The target is a MoaD/ThiS family protein from Gammaproteobacteria, possibly a single domain of it: MKIFLSYINNSKTHLKEFEVAEGSTVKDLLEHNEVRHLIKKQQNHDYKIGVNGEILDGKFFPKPDKYRLNEGERVEFYGPLKVDPKENRKKRSS

The starting design is an antibody Fv: VH: QVQLVQSGAEVKKPGASVKVSCKASGYTFDIYFDSWVRQAPGQGIEWMGWIITDDYVWNYAQKVQGRVTMTTDRSTSTAYMDLRSLRSDDTAVYYCARKVRKKDPNGKYMVLELVWGQGTTVTVSS VL: DVVMTQSPLSLPVTLGQPASISCRSSQSLLLSGGVDYQNWFQQRPGQSPRRLIYKGKNRDSGVPDRFSGSGSGTDFTLKISRVEAEDVGFYYCMQWVLLRDTFGGGTKVEIK

Folding the sequences together gives this model.
């Protein structure tokens, strides 16, 4: 079945198509070799996952390992930002 | 009931910076998007960017990339938008919006609501 | 970025009559077999924007059923079945297909 992955890399948005087995979960997609290659550095940090604009946090929607994909769905990978902790603290304190 | 209250109006000179705050009240903690838009006088709505809880996931509009920083402070339920190197065409009303989770009136289902701040006028003039 | 074009720019209406606003995108907002990444917003005079319709056709919480969204891909329509005085203001279409939002130029709805 056809699935779409969106992600942000170097302040640019990307949208790629993948063919996955029917009954695949979002976690199965994220472990796909081509997907891991595209987002490998970001997967080593805290991230958020969405499907069609809804966050998979285990409350309103299942977590990625429990969400079974349907044909044509868009998975959104929200990787970590580059943030200077010292600069961030100054701005919060001002 | 969730409310977003923004900081007061600001008058700035070109080259200065402005930091607009957006404080949420009346909700329990959840994962949420904080979106920022602006509206120049007599103009339509322009998207500036969004940030997801924890300050680690964001995306900015190309027009303000490099001049804007969006942050959140979970302990105070406050989002911030910092715009640097101000120009006269940054004069606008700035709005924050937050996607929050609520139960429906019957308490049976979770729904997503988009809640808006009241707006913050920023004037950039010599 | 995706360009969103609204028509008309100004829409004078008679109370109790239907109104229709069109929006066209420079590229498809529909992913194959999926969702239209298109929203409609209302901004009443002196107020913050309010989301009316999300994902092309779903009414947001508290939005009256006289508002409906239709269309798919590149062409979208917001309809008001019977215009009320409180419907005066600006209406914006928006897209979010690439995680970077863009708005249409807006449509001013006013009573004749």
């Amino acid at each position: 079945m056809k699935i779409f992955l969106s992600y942000i890399n170097n302040s640019k948005t990307h949208l790629k198509e993948f063919e996955v087995a029917e009954g695949s979960t979002v976690k199965d997609l994220l472990e796909h070799n081509e997907v891991r290659h595209l987002i490998k550095k970001q997967q080593n940090h805290d991230y958020k996952i969405g499907v069609n604009g809804e966050i998979l946090d285990g409350k309103f929607f299942p977590k990625p390992d429990k969400y079974r994909l349907n044909e044509g769905e868009r998975v959104e990978f929200y990787g970590p930002l580059k943030v200077d902790p010292k600069e961030n603290r100054k701005k919060r304190s001002s | 009931q969730v409310q977003l209250v923004q900081s007061g109006a600001e008058v700035k000179k070109p080259g200065a910076s402005v930091k607009v705050s957006c404080k949420a009240s009346g909700y329990t903690f959840d994962i949420y998007f904080d979106s920022w838009v602006r509206q120049a006088p007599g103009q339509g709505i322009e998207w500036m960017g969004w940030i997801i809880t924890d300050d680690y996931v964001w995306n900015y509009a190309q027009k303000v990339q490099g001049r804007v920083t969006m942050t959140t402070d979970r302990s105070t339920s406050t989002a911030y938008m910092d715009l640097r190197s101000l120009r006269s065409d940054d004069t606008a009303v700035y709005y924050c919006a937050r996607k929050v989770r609520k139960k429906d009136p019957n308490g049976k289902y979770m729904v997503l609501e988009l809640v808006w701040g009241q707006g913050t006028t920023v004037t950039v003039s010599s | 970025d995706v360009v969103m074009t609204q028509s008309p720019l100004s829409l004078p209406v008679t109370l109790g009559q239907p109104a229709s606003i069109s929006c066209r995108s420079s590229q498809s907002l529909l992913l194959s077999g999926g969702v239209d990444y298109q929203n409609w917003f209302q901004q009443r005079p002196g107020q913050s924007p309010r989301r009316l319709i999300y994902k092309g056709k779903n009414r947001d919480s508290g939005v009256p059923d006289r508002f409906s969204g239709s269309g798919s891909g590149t062409d979208f329509t917001l309809k008001i079945s019977r215009v009320e005085a409180e419907d005066v203001g600006f209406y914006y279409c928006m897209q979010w297909v690439l995680l970077r939002d863009t708005f249409g130029g807006g449509t001013k709805v006013e009573i004749k």

Numbering runs sequentially along each chain. Binder residues are marked heavy or light, and all others are the target's. Every structure and binding effect here comes from computation rather than experiment.

Heavy Phe33, Trp50, Ile52 and Val57 gather around the target's Tyr78, while heavy CDR3 covers Phe60. Light CDR1 lies against Phe4, Asn52 and Arg74, and light CDR3 reaches the strand bearing Thr13 and Leu15. Each variant is built from, and compared with, the best so far, called the working design.

Against the target, the heavy Ile31Asp/Arg101Tyr plus light Ser32Gly variant is predicted to outperform the starting design. Heavy 31 exchanges hydrophobic contact with Ile55 for a salt bridge to Lys48. Heavy 101 gives up its bridge to Asp57, but the tyrosine lies against Phe60 and Phe61 and hydrogen-bonds to Glu54. Light 32 loosens from Phe4. The pose shifts, easing heavy Asp30 away from the like-charged Asp57 and bringing heavy Tyr56 onto Asp46 and Lys48. Charge pairing and aromatic packing may both help, and all three mutations are kept.

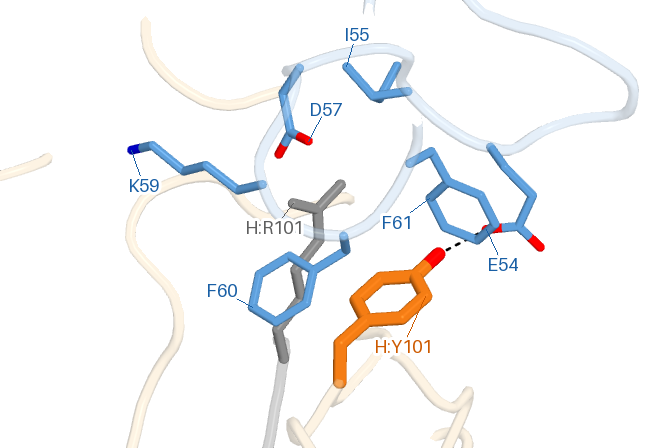
Heavy Arg101Tyr near Glu54, Asp57, Phe60 and Phe61, with the old side chain gray, the new one orange and target residues blue. Here and below, any dashes link polar atoms that lie close in one sampled model; only those that persist from model to model count as bonds in the text.

With heavy Asp30Lys and light Trp96Ser/Leu99Pro, the modelled interaction is severely undermined. No reliable pose emerges, so only the old contacts offer clues. Heavy Asp30 was paired with Lys59, which a lysine could repel. Light Trp96 covered Asn52, Gly53 and Arg74, a span too wide for serine, and proline may distort the loop where light Leu99 met Ser6 and Thr13. The variant is discarded.

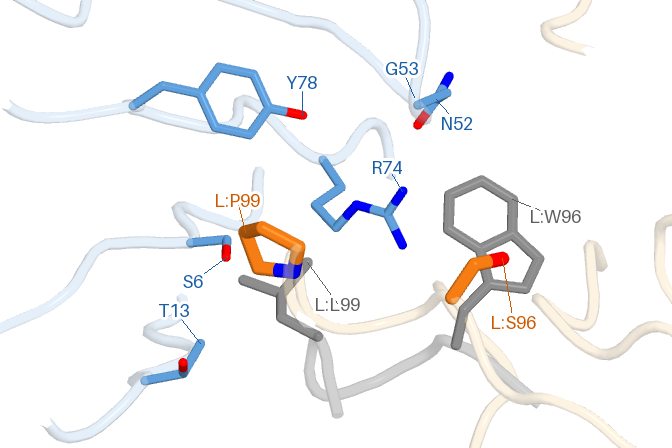
Light Leu99Pro and Trp96Ser, with Ser6, Thr13, Asn52, Gly53 and Arg74.

Once heavy Ile52Val and light Gly32Phe/Val35Leu are made, predicted binding weakens. Heavy 52 retains Tyr78 and adds Lys48, light 35 stays on Asn52, and the phenylalanine at light 32 spreads over Lys2, Phe4 and Glu17. These fuller contacts do not explain the decline, and the mutations are dropped.

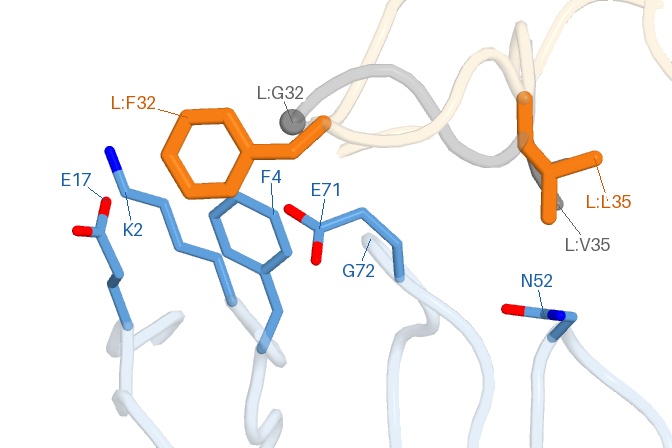
Light Gly32Phe and Val35Leu near Lys2, Phe4, Glu17 and Asn52.

The heavy Phe29Tyr/Asp54Phe/Trp58Tyr variant performs on par with the working design in the prediction. Heavy 29 and 54 have no stable contact before or after. Heavy 58 moves from grazing Ile8 to resting on Lys82, while heavy Tyr56 leaves Lys48 and heavy Tyr101 loses its bond to Glu54. Gains and losses may cancel, and nothing is carried forward.

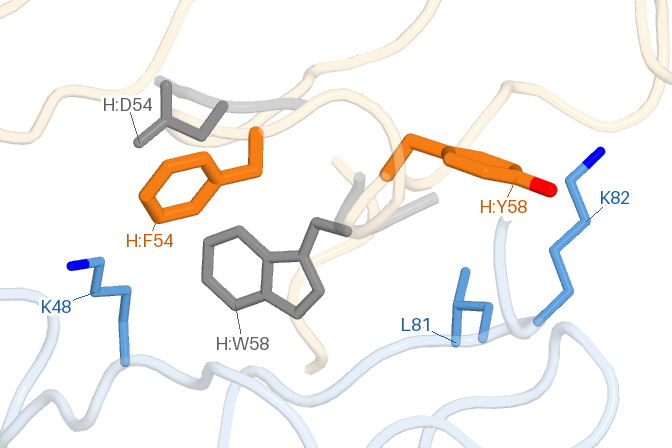
Heavy Trp58Tyr and Asp54Phe near Lys48, Leu81 and Lys82, with the old binder overlaid on the new pose.

Heavy Tyr56Gly/Trp58Lys with light Val97Leu leaves the computed interaction essentially undisturbed. Glycine forfeits the ring that lay along Asp46, Tyr47 and Lys48, and heavy Lys58 finds no lasting partner. Light 97 loses its backbone hydrogen bond to Arg74, only brushing it and Leu15. The pose shifts, perhaps compensating, so these contacts appear dispensable here. The working design stands.

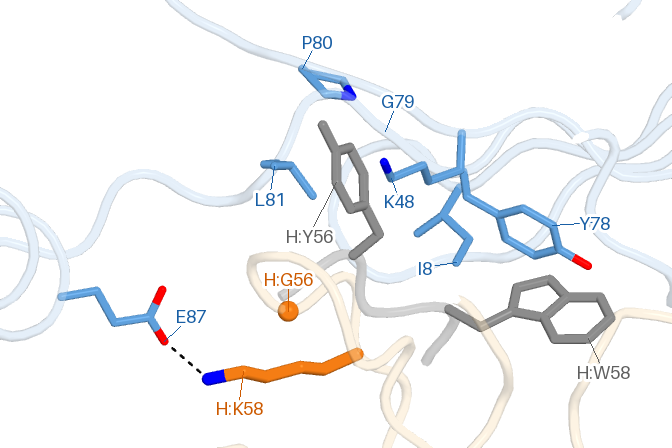
Heavy Tyr56Gly and Trp58Lys near Ile8, Lys48, Tyr78 and Leu81.

Once heavy Tyr56Phe and light Leu31Met/Leu99Ile are introduced, predicted binding falls sharply. Heavy 56 keeps only Asp46. Light Met31 holds Phe4 and Leu15 but lets go of Arg74, light Ile99 trades Ser6 for Ile8, and light Lys55 loses its salt bridge to Glu54. Since glycine was tolerated at heavy 56, the light-chain mutations are plausible culprits, though neither is tested alone. The set is rejected.

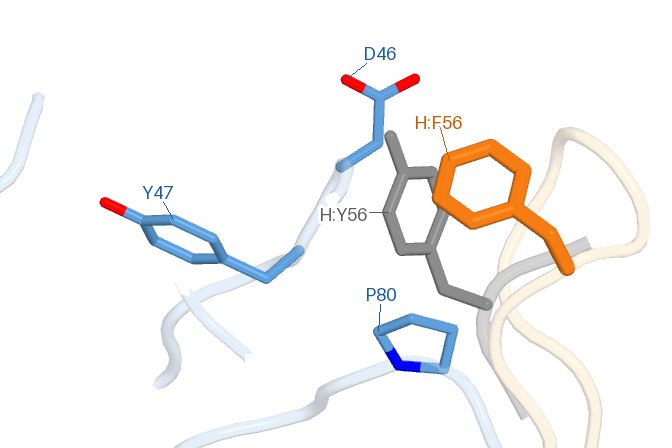
Heavy Tyr56Phe near Asp46, Tyr47 and Pro80, with the old binder overlaid on the new pose.

Against the target, the heavy Lys102Ile/Tyr109Leu plus light Lys55Tyr variant is expected to do worse than the working design. Heavy 102 loses a faint touch on Phe60, and heavy 109 remains out of contact. Light Tyr55 still hydrogen-bonds to the Asn52 backbone but has no charge to pair with Glu54, which also loses its bond to heavy Tyr101. Leaving that carboxylate without both partners may be costly, and the variant is set aside.

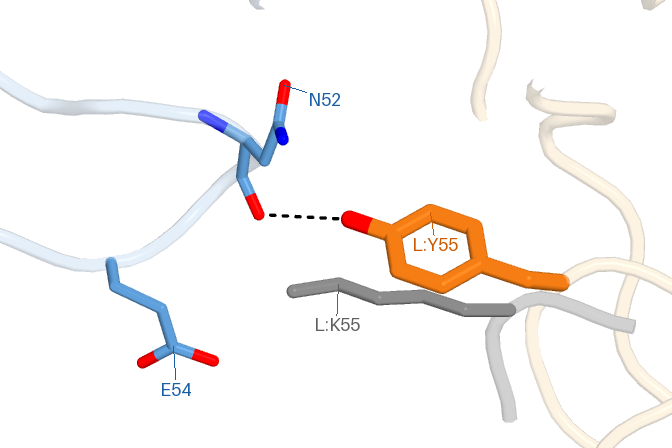
Light Lys55Tyr beside Asn52 and Glu54.

With light Gly34Leu/Val35Leu/Lys55Gly, the modelled interaction holds about level. Light Leu34 settles against Glu71, light 35 stays on Asn52, and light Leu99 gains Glu76. Glycine at light 55 abandons both Asn52 and Glu54, and light Trp96 slips off Gly53. The light Lys55 salt bridge therefore seems replaceable, at least when other contacts are added. The working design is unchanged.

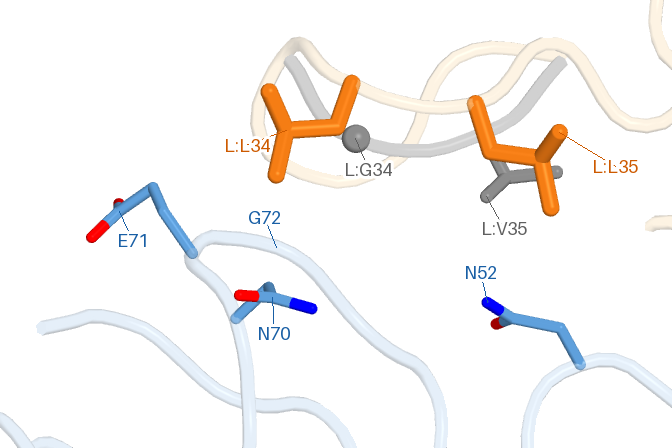
Light Gly34Leu and Val35Leu near Asn52, Glu71 and Gly72.

Once light Tyr37Phe/Val97Phe/Leu99Phe is made, the predicted interaction is strengthened. Light 37 sheds its hydrogen bond to Asn52 but remains against Asn52 and Arg74. Light Phe97 keeps the backbone bond to Arg74 and adds Leu15. Light Phe99 extends beyond Ser6 and Thr13 to Tyr7, Ile8 and Tyr78. As the pose shifts, light Leu31 leaves Leu15, and the hydrogen bonds from heavy Tyr101 to Glu54 and light Trp96 to Arg74 disappear. Broad aromatic coverage of the strands probably outweighs these losses, and this becomes the working design.

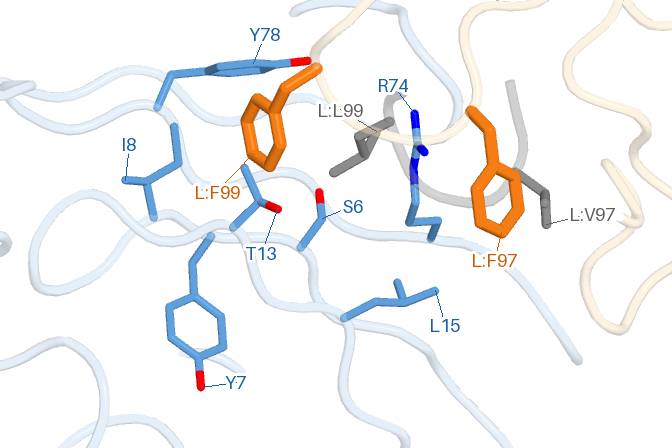
Light Leu99Phe and Val97Phe with Ser6, Tyr7, Ile8, Thr13, Leu15, Arg74 and Tyr78.

The heavy Phe33Tyr/Tyr101His plus light Leu98Glu variant is predicted to perform far below the working design. Heavy Tyr33 keeps Ile55 and Tyr78 and adds a hydrogen bond to the latter. The smaller histidine at heavy 101 still meets Phe60 but loses Lys59 and a bond to the Phe60 backbone. Light 98 swaps packing against Thr13 for a backbone bond. New hydrogen bonds apparently cannot repay lost packing here, and the mutations are discarded.

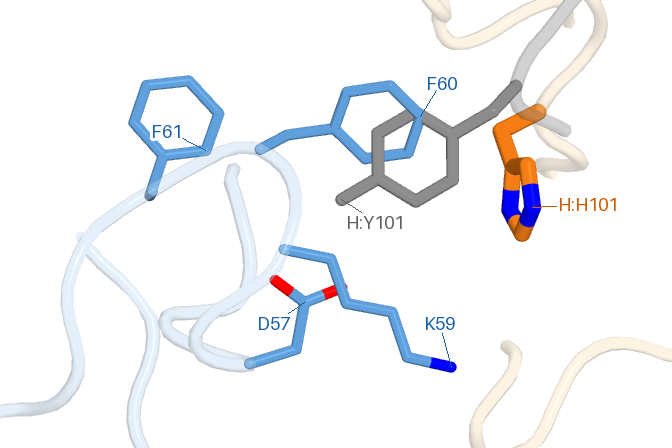
Heavy Tyr101His near Asp57, Lys59, Phe60 and Phe61.

Owing to heavy Tyr56Thr/Trp58Ala and light Leu98Gln, the computed interaction is undermined. Heavy 56 keeps Asp46 but not Lys48, heavy 58 leaves Val83 and merely skims Leu81, and light Gln98 hardly reaches Thr13. Both heavy positions tolerated replacement earlier, so suspicion falls on light 98, although the pose has since changed. None is kept.

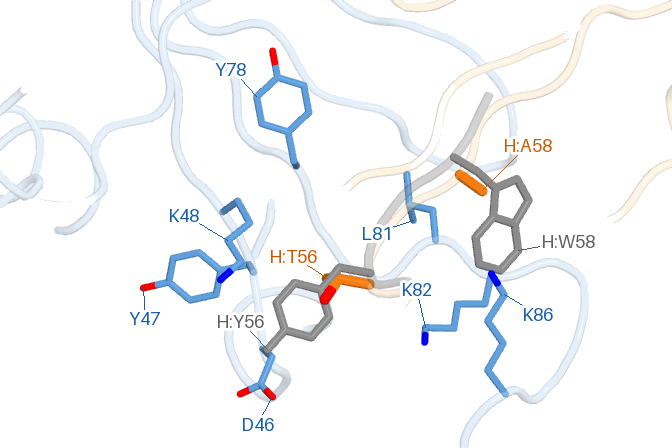
Heavy Tyr56Thr and Trp58Ala near Asp46, Lys48 and Leu81.

Once heavy Trp58Val/Val111Phe and light Leu98Tyr are in place, predicted binding drops steeply. Heavy 58 again loses Val83, and heavy 111 loses its slight contact with Phe60. Light Tyr98 stays on Thr13, while heavy Asp30 and light Phe99 add packing against Lys59 and Glu76, respectively. The contacts do not account for so large a fall, and the variant is dropped.

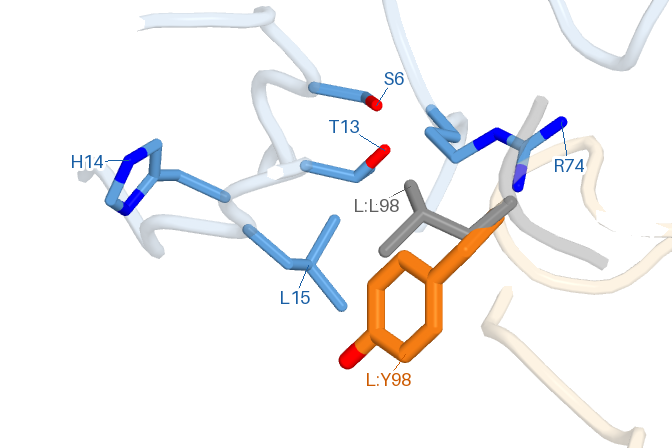
Light Leu98Tyr with Ser6, Thr13, His14, Leu15 and Arg74.

Against the target, the heavy Asp30Gly/Tyr109Pro plus light Asp36Asn variant does better than the working design in the model. Glycine surrenders the salt bridge to Lys59, but neighbouring heavy Asp31 gains a backbone hydrogen bond to Asp57, and both it and heavy Ile52 now meet Ile55. Heavy Pro109 reaches Phe60, where the tyrosine had no stable contact, and light 36 stays off the target. Glycine's flexibility and proline's rigidity may each help seat a loop. All three mutations are adopted.

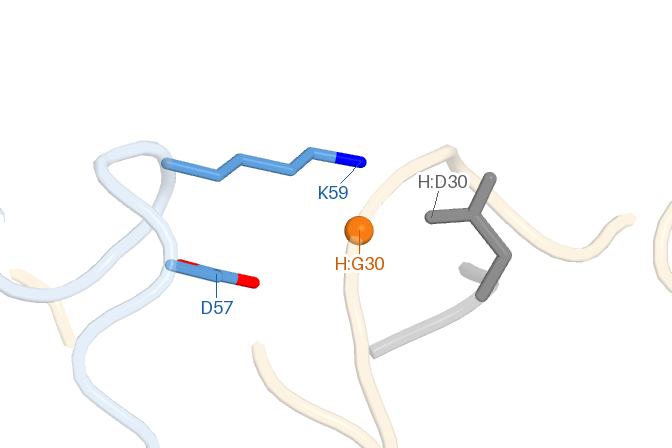
Heavy Asp30Gly beside Asp57 and Lys59, with the old binder overlaid on the new pose.

With heavy Pro105Ser and light Val35Asn/Trp96Tyr, the predicted interaction is weakened. Heavy 105 stays clear of the target and light 35 remains marginal. Light Tyr96 only grazes Arg74, vacating the tryptophan's place over Asn52 and Gly53. Heavy Lys103 gains Phe60, but light Lys55 loses its bond to the Asn52 backbone and light Leu98 leaves His14. The smaller ring may be unable to hold this turn, and the working design is retained.

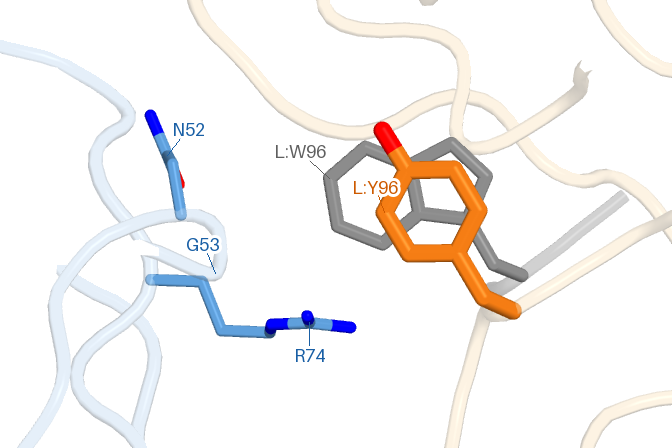
Light Trp96Tyr near Asn52, Gly53 and Arg74.

Once heavy Val57Ile and light Trp96Tyr/Leu98Asp are made, modelled binding declines. Heavy 57 loses Tyr78 despite its extra carbon. Light Asp98 scarcely meets Thr13, where leucine spanned Thr13, His14 and Leu15. Light Tyr96 again leaves Asn52 and Gly53, and the light Lys55 backbone bond again vanishes, suggesting that tryptophan supports this arrangement. These mutations are not kept.

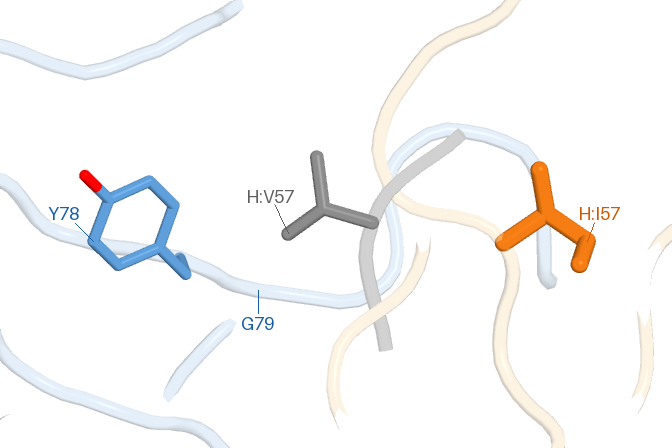
Heavy Val57Ile beside Tyr78 and Gly79.

The best design carries heavy Asp30Gly/Ile31Asp/Arg101Tyr/Tyr109Pro and light Ser32Gly/Asp36Asn/Tyr37Phe/Val97Phe/Leu99Phe. It is predicted to bind far better than the start, with a confidently modelled interface: VH: QVQLVQSGAEVKKPGASVKVSCKASGYTFGDYFDSWVRQAPGQGIEWMGWIITDDYVWNYAQKVQGRVTMTTDRSTSTAYMDLRSLRSDDTAVYYCARKVYKKDPNGKPMVLELVWGQGTTVTVSS VL: DVVMTQSPLSLPVTLGQPASISCRSSQSLLLGGGVNFQNWFQQRPGQSPRRLIYKGKNRDSGVPDRFSGSGSGTDFTLKISRVEAEDVGFYYCMQWFLFRDTFGGGTKVEIK

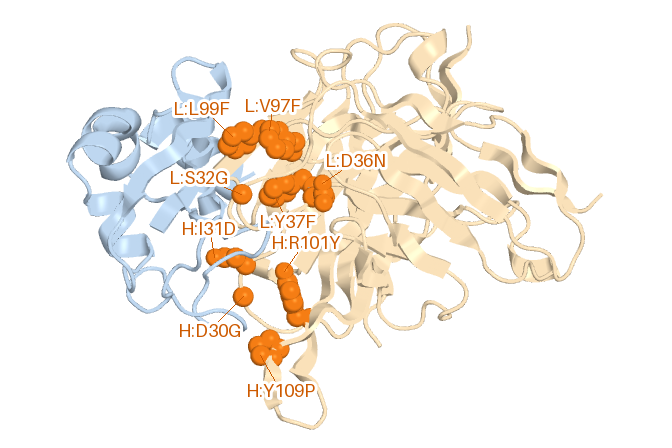
The final complex, with the target pale blue, the binder pale orange and side chains that differ from the start as orange spheres.

The predictions favor broad hydrophobic coverage of this target's strands, though no mutation was tested alone. That means phenylalanine at light 99 across Ser6 to Ile8, Thr13 and Tyr78, phenylalanine at light 97 on Leu15, and light Leu31 and Phe37 against Arg74. Heavy Phe33, Trp50, Ile52 and Val57 surround Tyr78, while tyrosine at heavy 101 and proline at heavy 109 suit Phe60. Complementary charges complete the final model, with heavy Asp31 and Asp54 at Lys48, and heavy Lys99 and light Lys55 at Glu54. Small glycines are accommodated at heavy 30 and light 32.

The predictions argue most consistently against replacing light Trp96 over Asn52 and Gly53 with something smaller, or light Leu98 along Thr13 to Leu15 with an acidic, amide or aromatic side chain. Every such variant fared worse. Light 55 and heavy 56 and 58 gave mixed results, and extra contacts or hydrogen bonds did not by themselves ensure better predicted binding.